# Tuning a helical minibinder against a fungal cytochrome b5 domain protein

The starting design is a 66-residue minibinder with two helices. Its target is a cytochrome b5 heme-binding domain-containing protein from the Fusarium sambucinum species complex.

Target sequence: MDHVDSHLAHQASQENVSFFTPLNLVLICAVLYTTYALMRSSPPPSLPRDTPSTVFRTYNPHTLLPFNGEEGRPVYLAVRGRVFDVSPGRNFYGPGGPYSNFAGRDASRGLACGSFDEDMLTKDLDAPLDKLEGLDEEQMDALRGWEERFLEKYNVVGKLVSMQDYEAQKA

Starting binder: SEEELEEEKELLELWLEMAKNFFENFVKRMEAGPGDPEERAEQRKKYEEMKRFIEELERELEELEQ

Modelled complex:
């Protein structure tokens, strides 16, 4: 193509780049048909759910507690009944971190009150879950705000129920 | 990588926001709290720990922006 003068090169180039050749049309149709067939036979992807929670589980206070980042385990905590995988924040929620009191625990009251105090945690793992009594509207708004931020940044891996509800759920 | 850097920066911003919120609430409780010297000494220690932690987060965020 580059060996002809510009007038002849234009005509040769036009013929060479034509998309109307029978072969190109067959290839285009084959791509379209293959795409259609794949879409028709391949509904929602069966890709592993490695980014979102692979297994949505029901936790109780005893089965949640080990997820505190020790021995390489992930760090989980619960907010308003949702269990979050907060392992991306291991430096903050994991062992030695400033928020480590929440690791493996229900963090709802602590987030609402902005406090790490032991009083924010339910000490008796066999007791009913914290009903969040005694919180004013500002504290509840703060908790809802933190829940929204956690939903944006962390994976939900399950729900937290009391020991009583957990045992009632078993067959 | 630019996407990963942005995600890391957003997490740091979240943690800084949370740390500042908890610090503000802690200061309110300190100001309303008891006069017991031992409890106030413990509160003072915790105050300094929280303050240092916030400063570390601010430094890390600044380094990420460079």

The binder's first helix makes most of the contact, laying L11, L14, W15, M18 and F22 across a surface rich in aromatic side chains. Its second helix rests F53 and L57 against the target's F92. All structures and binding effects here come from computer models, and none is an experimental measurement.

Every mutation is in the binder, and each trial is built on and compared with the running best.

## The face of the first helix

Trial 1 is W15P+N21F+F53T. W15 lies against target G89 and F92 and hydrogen-bonds to Y154, N21 touches target W146, and F53 covers target F92 and P98. The calculation rates the variant about level with the start, which remains the running best. The binder settles differently, with F21 reaching target G114, A142 and W146, P15 keeping F92, and T53 out of contact. A gain at position 21 may offset losses at the other two.

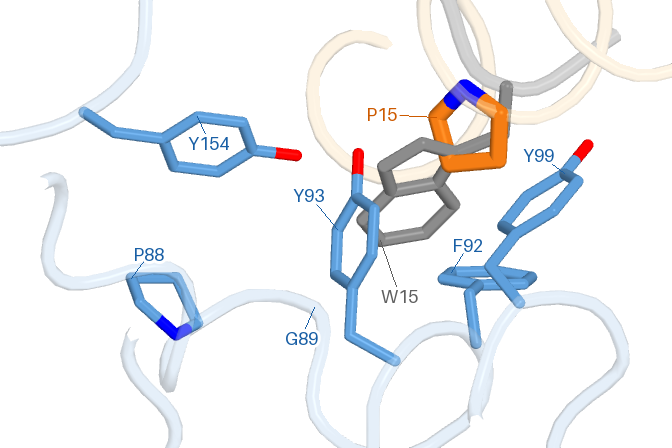
W15P near target G89, F92, Y99 and Y154, with the old side chain in gray, the new one in orange and target residues in blue. Throughout, dashed lines are the polar contacts of just the one model drawn; the description keeps to bonds found in a majority of the models.

Trial 2 is E10K+L14M+E17Q+F22M. E10 and E17 form salt bridges with target K153 and R149, L14 sits among target W146, R149, K153 and Y154, and F22 nestles against target F102, L111 and the G114–F116 loop. This variant is predicted to bind far worse. Both salt bridges go, though Q17 still hydrogen-bonds to R149, and M22 touches target Y99 but not F102. Lost charge pairing and the missing ring are both plausible causes.

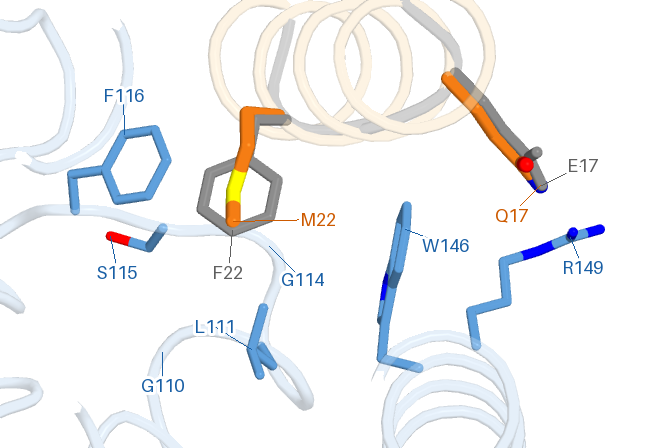
F22M and E17Q with target L111, G114, F116, W146 and R149.

Trial 3, M18Q+F22W+R29H, changes F22 along with M18, which lies among target Y99, L111, W146 and F150, and R29, which hydrogen-bonds to the backbone of target C113. The calculation strongly disfavors it. Q18 finds a hydrogen bond to target Y93 but leaves Y99, L111 and F150. W22 misses target S115 and F116, and H29 holds nothing. An amide is probably a poor substitute for methionine in such greasy surroundings.

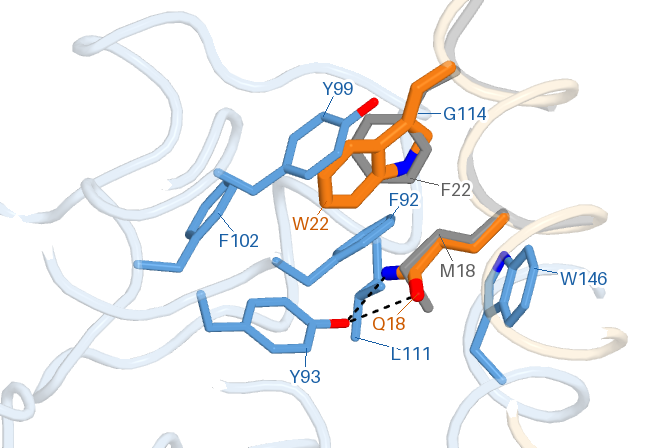
F22W and M18Q among target F92, Y93, Y99, F102, L111 and W146.

Trial 4, A19F+F22M, replaces F22 and the small A19, whose backbone hydrogen-bonds to target Y99. The result is expected to be a much weaker binder. The model cannot place it reliably, so there are no contacts to explain why.

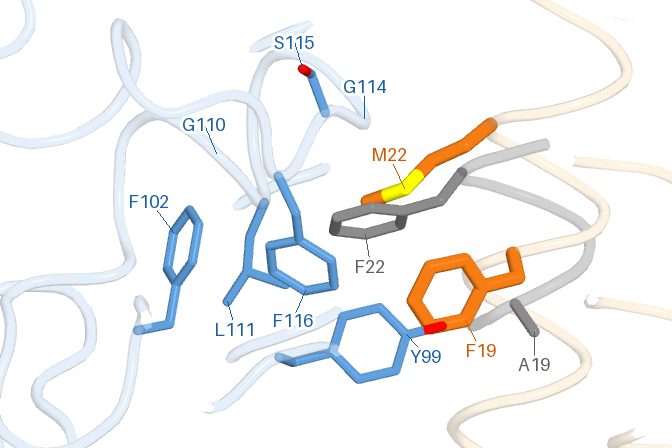
F22M and A19F with target Y99, F102, L111 and F116.

Trial 5 is L11R+A19E+R29Q+F53L. L11 leans on target K153 and Y154, while A19, R29 and F53 meet target Y99, C113 and the F92/P98 pair, respectively. The set is expected to reduce affinity sharply. The binding mode is again uncertain, though putting charges at two nonpolar interface positions could be costly.

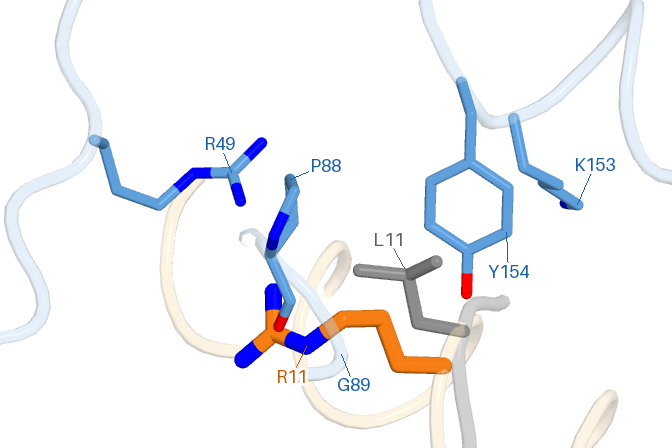
L11R near target P88, G89, K153 and Y154.

## Around the target's F92 and W146

Trial 6, W15Q+N21F, alters the tryptophan that meets target G89, F92 and Y154 and the asparagine beside target W146. It is predicted to bind better and becomes the running best. Q15 stays against F92 and hydrogen-bonds to target N91, while F21 spans target G114, A142 and W146. Binder F22 also picks up target Y99. The new ring likely covers nonpolar surface that asparagine left open, but neither mutation is tested alone.

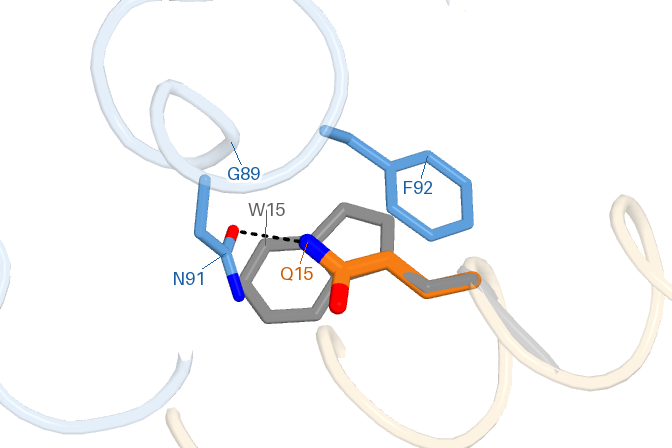
W15Q with target G89, N91 and F92, the old binder superimposed on the new pose.

Trial 7 is E17F+E56F+E60K+E63D. Only E17 has lasting partners, touching target W146 and pairing with R149. Predicted binding is essentially unchanged, and the running best stays. F17 lies against the same residues, and the other three remain off the target. Contact from the ring may roughly repay the lost salt bridge.

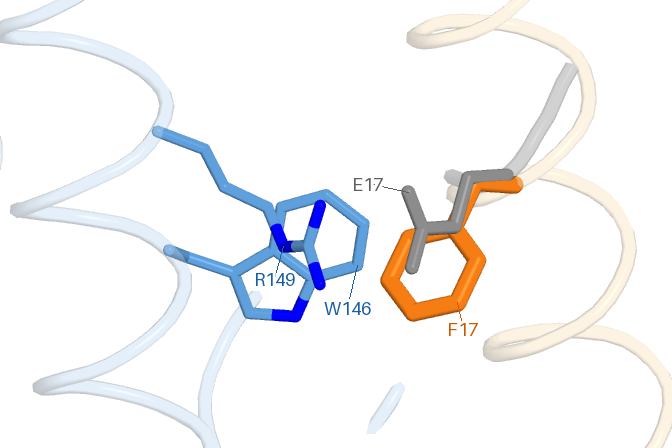
E17F beside target W146 and R149.

Trial 8 is Q15W+N25K+K46Q+E60Q. Q15 meets target N91 and F92, N25 touches target G114, K46 now rests on target F116, and E60 is free. By the score it is a tie, so nothing carries forward. In a somewhat altered pose, W15 regains its original contacts, K25 forms a salt bridge with target E138, and Q46 lets go of F116. Glutamine at 15 therefore seems dispensable, although opposing effects could be cancelling.

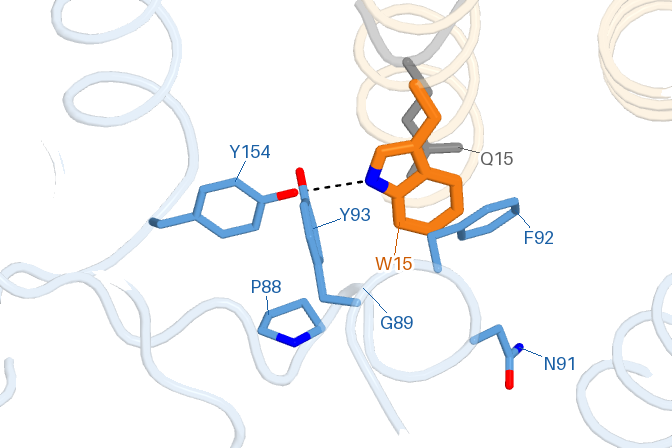
Q15W with target G89, N91, F92 and Y154.

Trial 9 is E7Q+E10Y+E17W+F22I. E7 has no regular partner, E10 and E17 pair with target K153 and R149, and F22 fills the site lined by target Y99, F102, L111 and the G114–F116 loop. The calculation disfavors this variant. Y10 and W17 stay against their neighbors without the salt bridges, while I22 loses F102, L111 and S115. The short, branched isoleucine probably cannot reach as deep as phenylalanine.

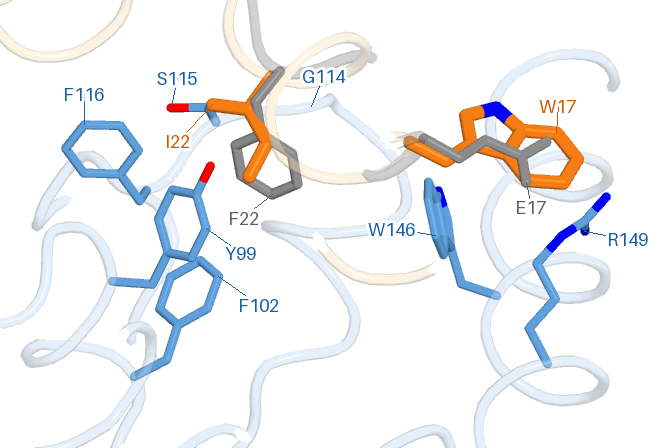
F22I and E17W with target Y99, F102, F116, W146 and R149.

Trial 10, L14Q+F22L+R29I, changes F22 in that same site, L14 between target W146 and Y154, and R29, which now hydrogen-bonds to the backbone of target C113 and G114. It is far inferior by the score. Q14 hydrogen-bonds to Y154 and the backbone of target R149 but leaves W146. L22 falls short of target F102 and L111, and I29 disengages. The new polar bonds apparently cannot cover these losses.

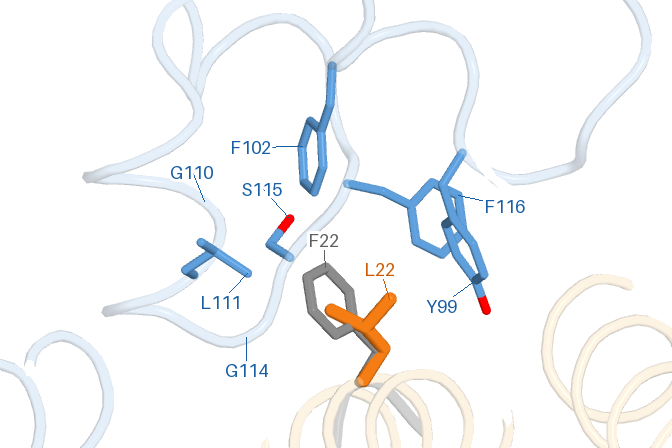
F22L with target Y99, F102, L111 and the G114–F116 loop.

## The K153 and Y154 end

Trial 11 is L11T+A19L. L11 sits against target P88 and Y154, and A19 only grazes target F92 and Y99. The pair is expected to reduce affinity. T11 gives up both contacts for a hydrogen bond to target K153, whose salt bridge with binder E10 disappears. L19 settles against Y99. Lost nonpolar cover at 11 is a likely cost, though the larger residue at 19 may contribute.

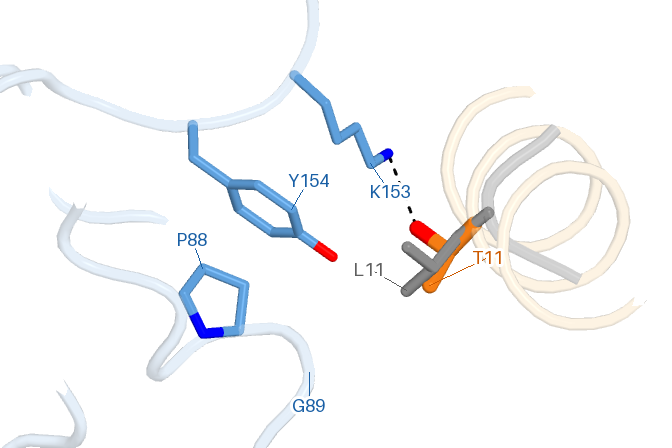
L11T near target P88, K153 and Y154.

Trial 12, L11Y+E17Q+E60Q+E63S, changes L11 at target P88 and Y154, E17 at target W146 and R149, and two glutamates away from the interface. The calculation has no real preference, leaving the running best in place. Y11 keeps leucine's contacts and adds a hydrogen bond to the backbone of target K153. Q17 retains only W146, which suggests the R149 salt bridge is not essential.

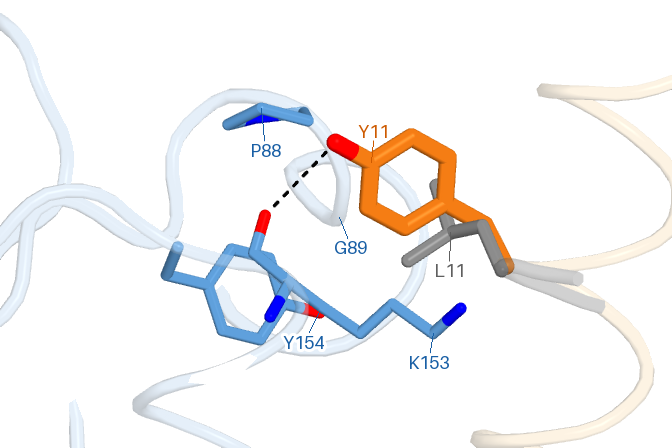
L11Y near target P88, K153 and Y154.

Trial 13 is L14E+Q15H+R29Y. L14 lies among target W146, R149, K153 and Y154, Q15 meets target N91 and F92, and R29 grips the target's C113–S115 stretch. The variant is predicted to bind much worse. E14 makes only glancing contact, H15 keeps F92 alone, Y29 finds no partner, and binder L11 loses its hold too. Despite the positive charges nearby, position 14 seems to need a nonpolar side chain.

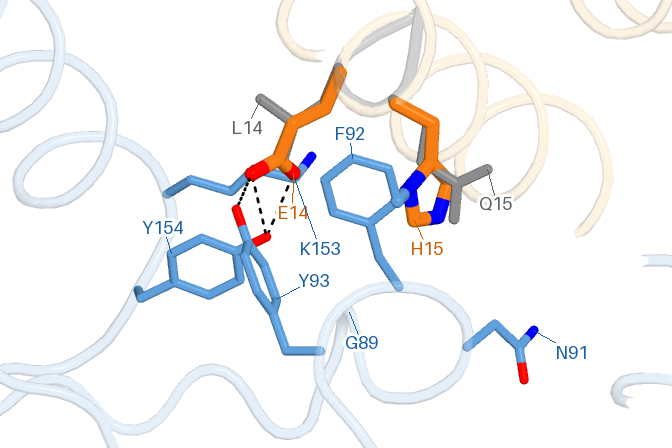
L14E and Q15H with target N91, F92, K153 and Y154, the old binder superimposed on the new pose.

## The second helix and the C113–F116 loop

Trial 14, E10L+F53L, replaces the glutamate paired with target K153 and the ring over target F92 and P98. It scores about the same as the running best and is not kept. L10 merely brushes K153, while L53 preserves both contacts. Neither that salt bridge nor an aromatic at 53 appears necessary.

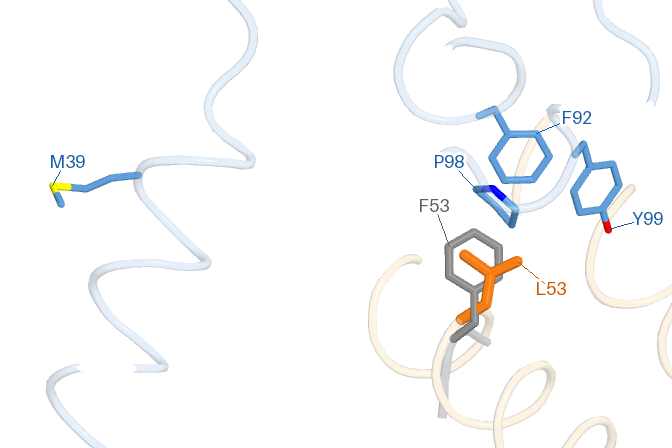
F53L with target F92, P98 and Y99.

Trial 15 is F22H+K46W+L57V. F22 occupies its site by target F102 and L111, K46 touches target F116, and L57 touches target F92. This is expected to be a far weaker binder. H22 hydrogen-bonds to target Y99 and the S115 backbone but abandons F102 and L111. W46 keeps F116, and V57 no longer reaches F92. A polar ring probably suits the hydrophobic part of the site poorly.

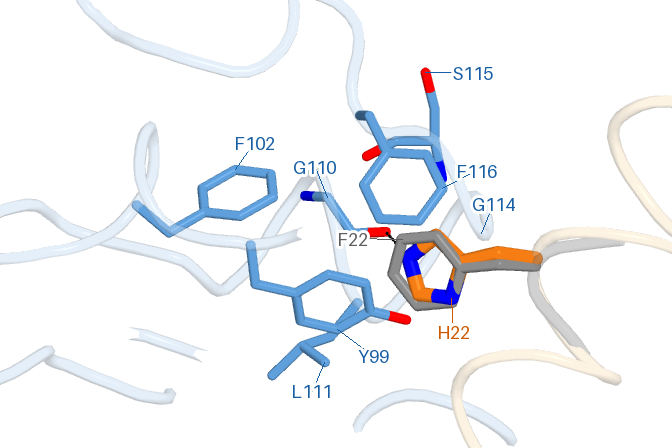
F22H with target Y99, F102, L111, S115 and F116.

Trial 16 is N25K+K46L+Y47K+F53L. N25 touches target G114, K46 touches target F116, Y47 has no lasting contact, and F53 covers target F92 and P98. The set is expected to enhance affinity, and all four mutations join the running best. K25 keeps G114 and forms a salt bridge with target E138, L53 retains P98, and L46 and K47 have no stable partners. The salt bridge is the most visible gain, but it also appears in the tied trial 8, so the accompanying mutations probably matter.

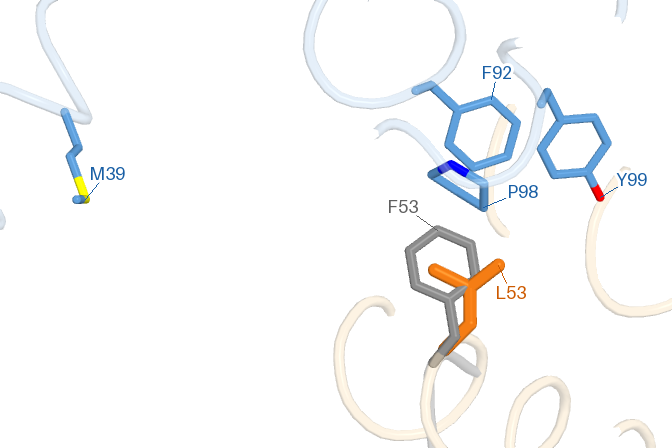
F53L beside target F92, P98 and Y99.

Trial 17 is E17Y+A19V+F26H. E17 touches target W146 and pairs with R149, A19 has a backbone hydrogen bond to target Y99, and F26 does not engage the target. The variant is superior by the score and becomes the running best. Y17 lies against W146 and R149, V19 fits against target F92 and Y99, and H26 stays clear. Valine may fill a small gap without the bulk of the leucine or phenylalanine tried earlier, though the credit cannot be divided.

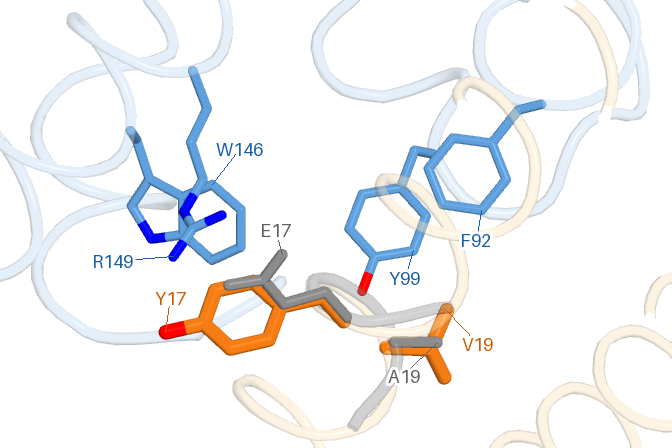
E17Y and A19V with target F92, Y99, W146 and R149.

Trial 18, L11F+F22N, changes the leucine against target Y154 and the phenylalanine among target Y99, F102, L111 and the loop. It is heavily disfavored by the calculation, and no trustworthy binding mode emerges. Since an aromatic at 11 is tolerated in trial 12, the small, polar N22 is the likelier cause.

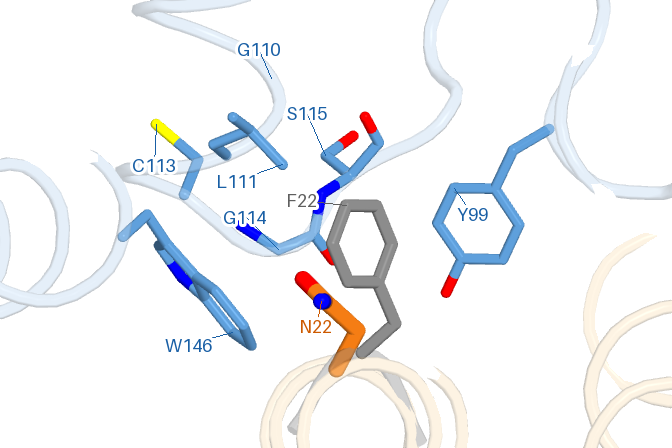
F22N near target Y99, L111, G114 and S115, the variant superimposed on the earlier design's pose.

Trial 19 is K25Q+R29Y. K25 touches target G114 and pairs with E138, while R29 hydrogen-bonds to the backbone of target C113 and G114 and rests on S115. The variant is predicted to bind worse. Q25 touches C113 and G114 but loses the salt bridge, and Y29 makes no lasting contact. Long, positively charged side chains seem to suit this edge.

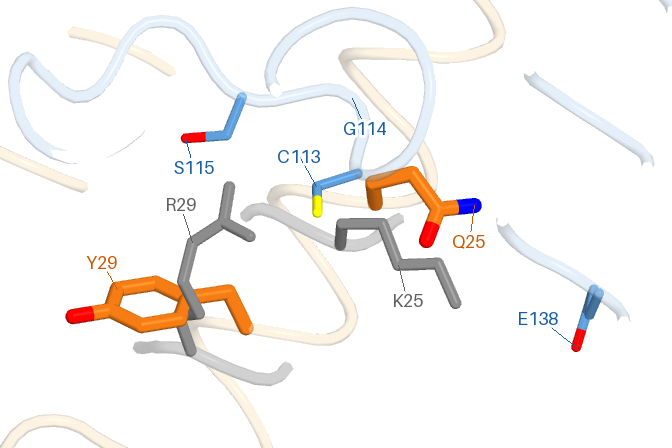
K25Q and R29Y with target C113, G114, S115 and E138.

## The interface as a whole

The best design overall comes from trial 17 and carries W15Q+E17Y+A19V+N21F+N25K+F26H+K46L+Y47K+F53L. It is predicted to bind far better than the start, with a confidently modelled interface.

Final binder: SEEELEEEKELLELQLYMVKFFFEKHVKRMEAGPGDPEERAEQRKLKEEMKRLIEELERELEELEQ

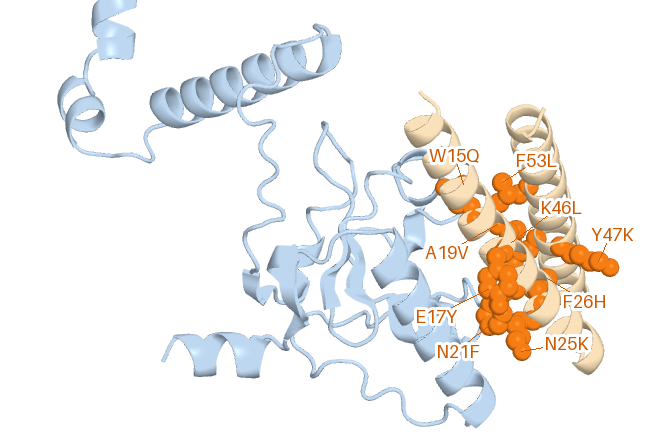
The whole final complex, with the target in pale blue, the binder in pale orange and side chains that differ from the start as orange spheres.

Because every trial combines mutations, the preferences at single positions are inferences. The predictions favor a hydrophobic core on the binder's first helix, made of L14 against target W146 and Y154, M18 among target Y99, L111 and F150, and F22 reaching target F102 and L111. Every variant that replaces one of these fares worse, with the most evidence at position 22.

Around that core, the predictions favor phenylalanine at 21 over target A142 and W146, a compact nonpolar residue at 19, and leucine or tyrosine at 11. At the loop edge they favor lysine at 25 for target E138 and arginine at 29 for the backbone of target C113 and G114. Binder positions 10, 15 and 17 and much of the second helix look more forgiving.

The changes to avoid are polar or charged residues in the core, smaller or larger substitutes for F22, bulk or charge at 19, and the loss of R29. In these models, new hydrogen bonds do not make up for lost hydrophobic contact in the core.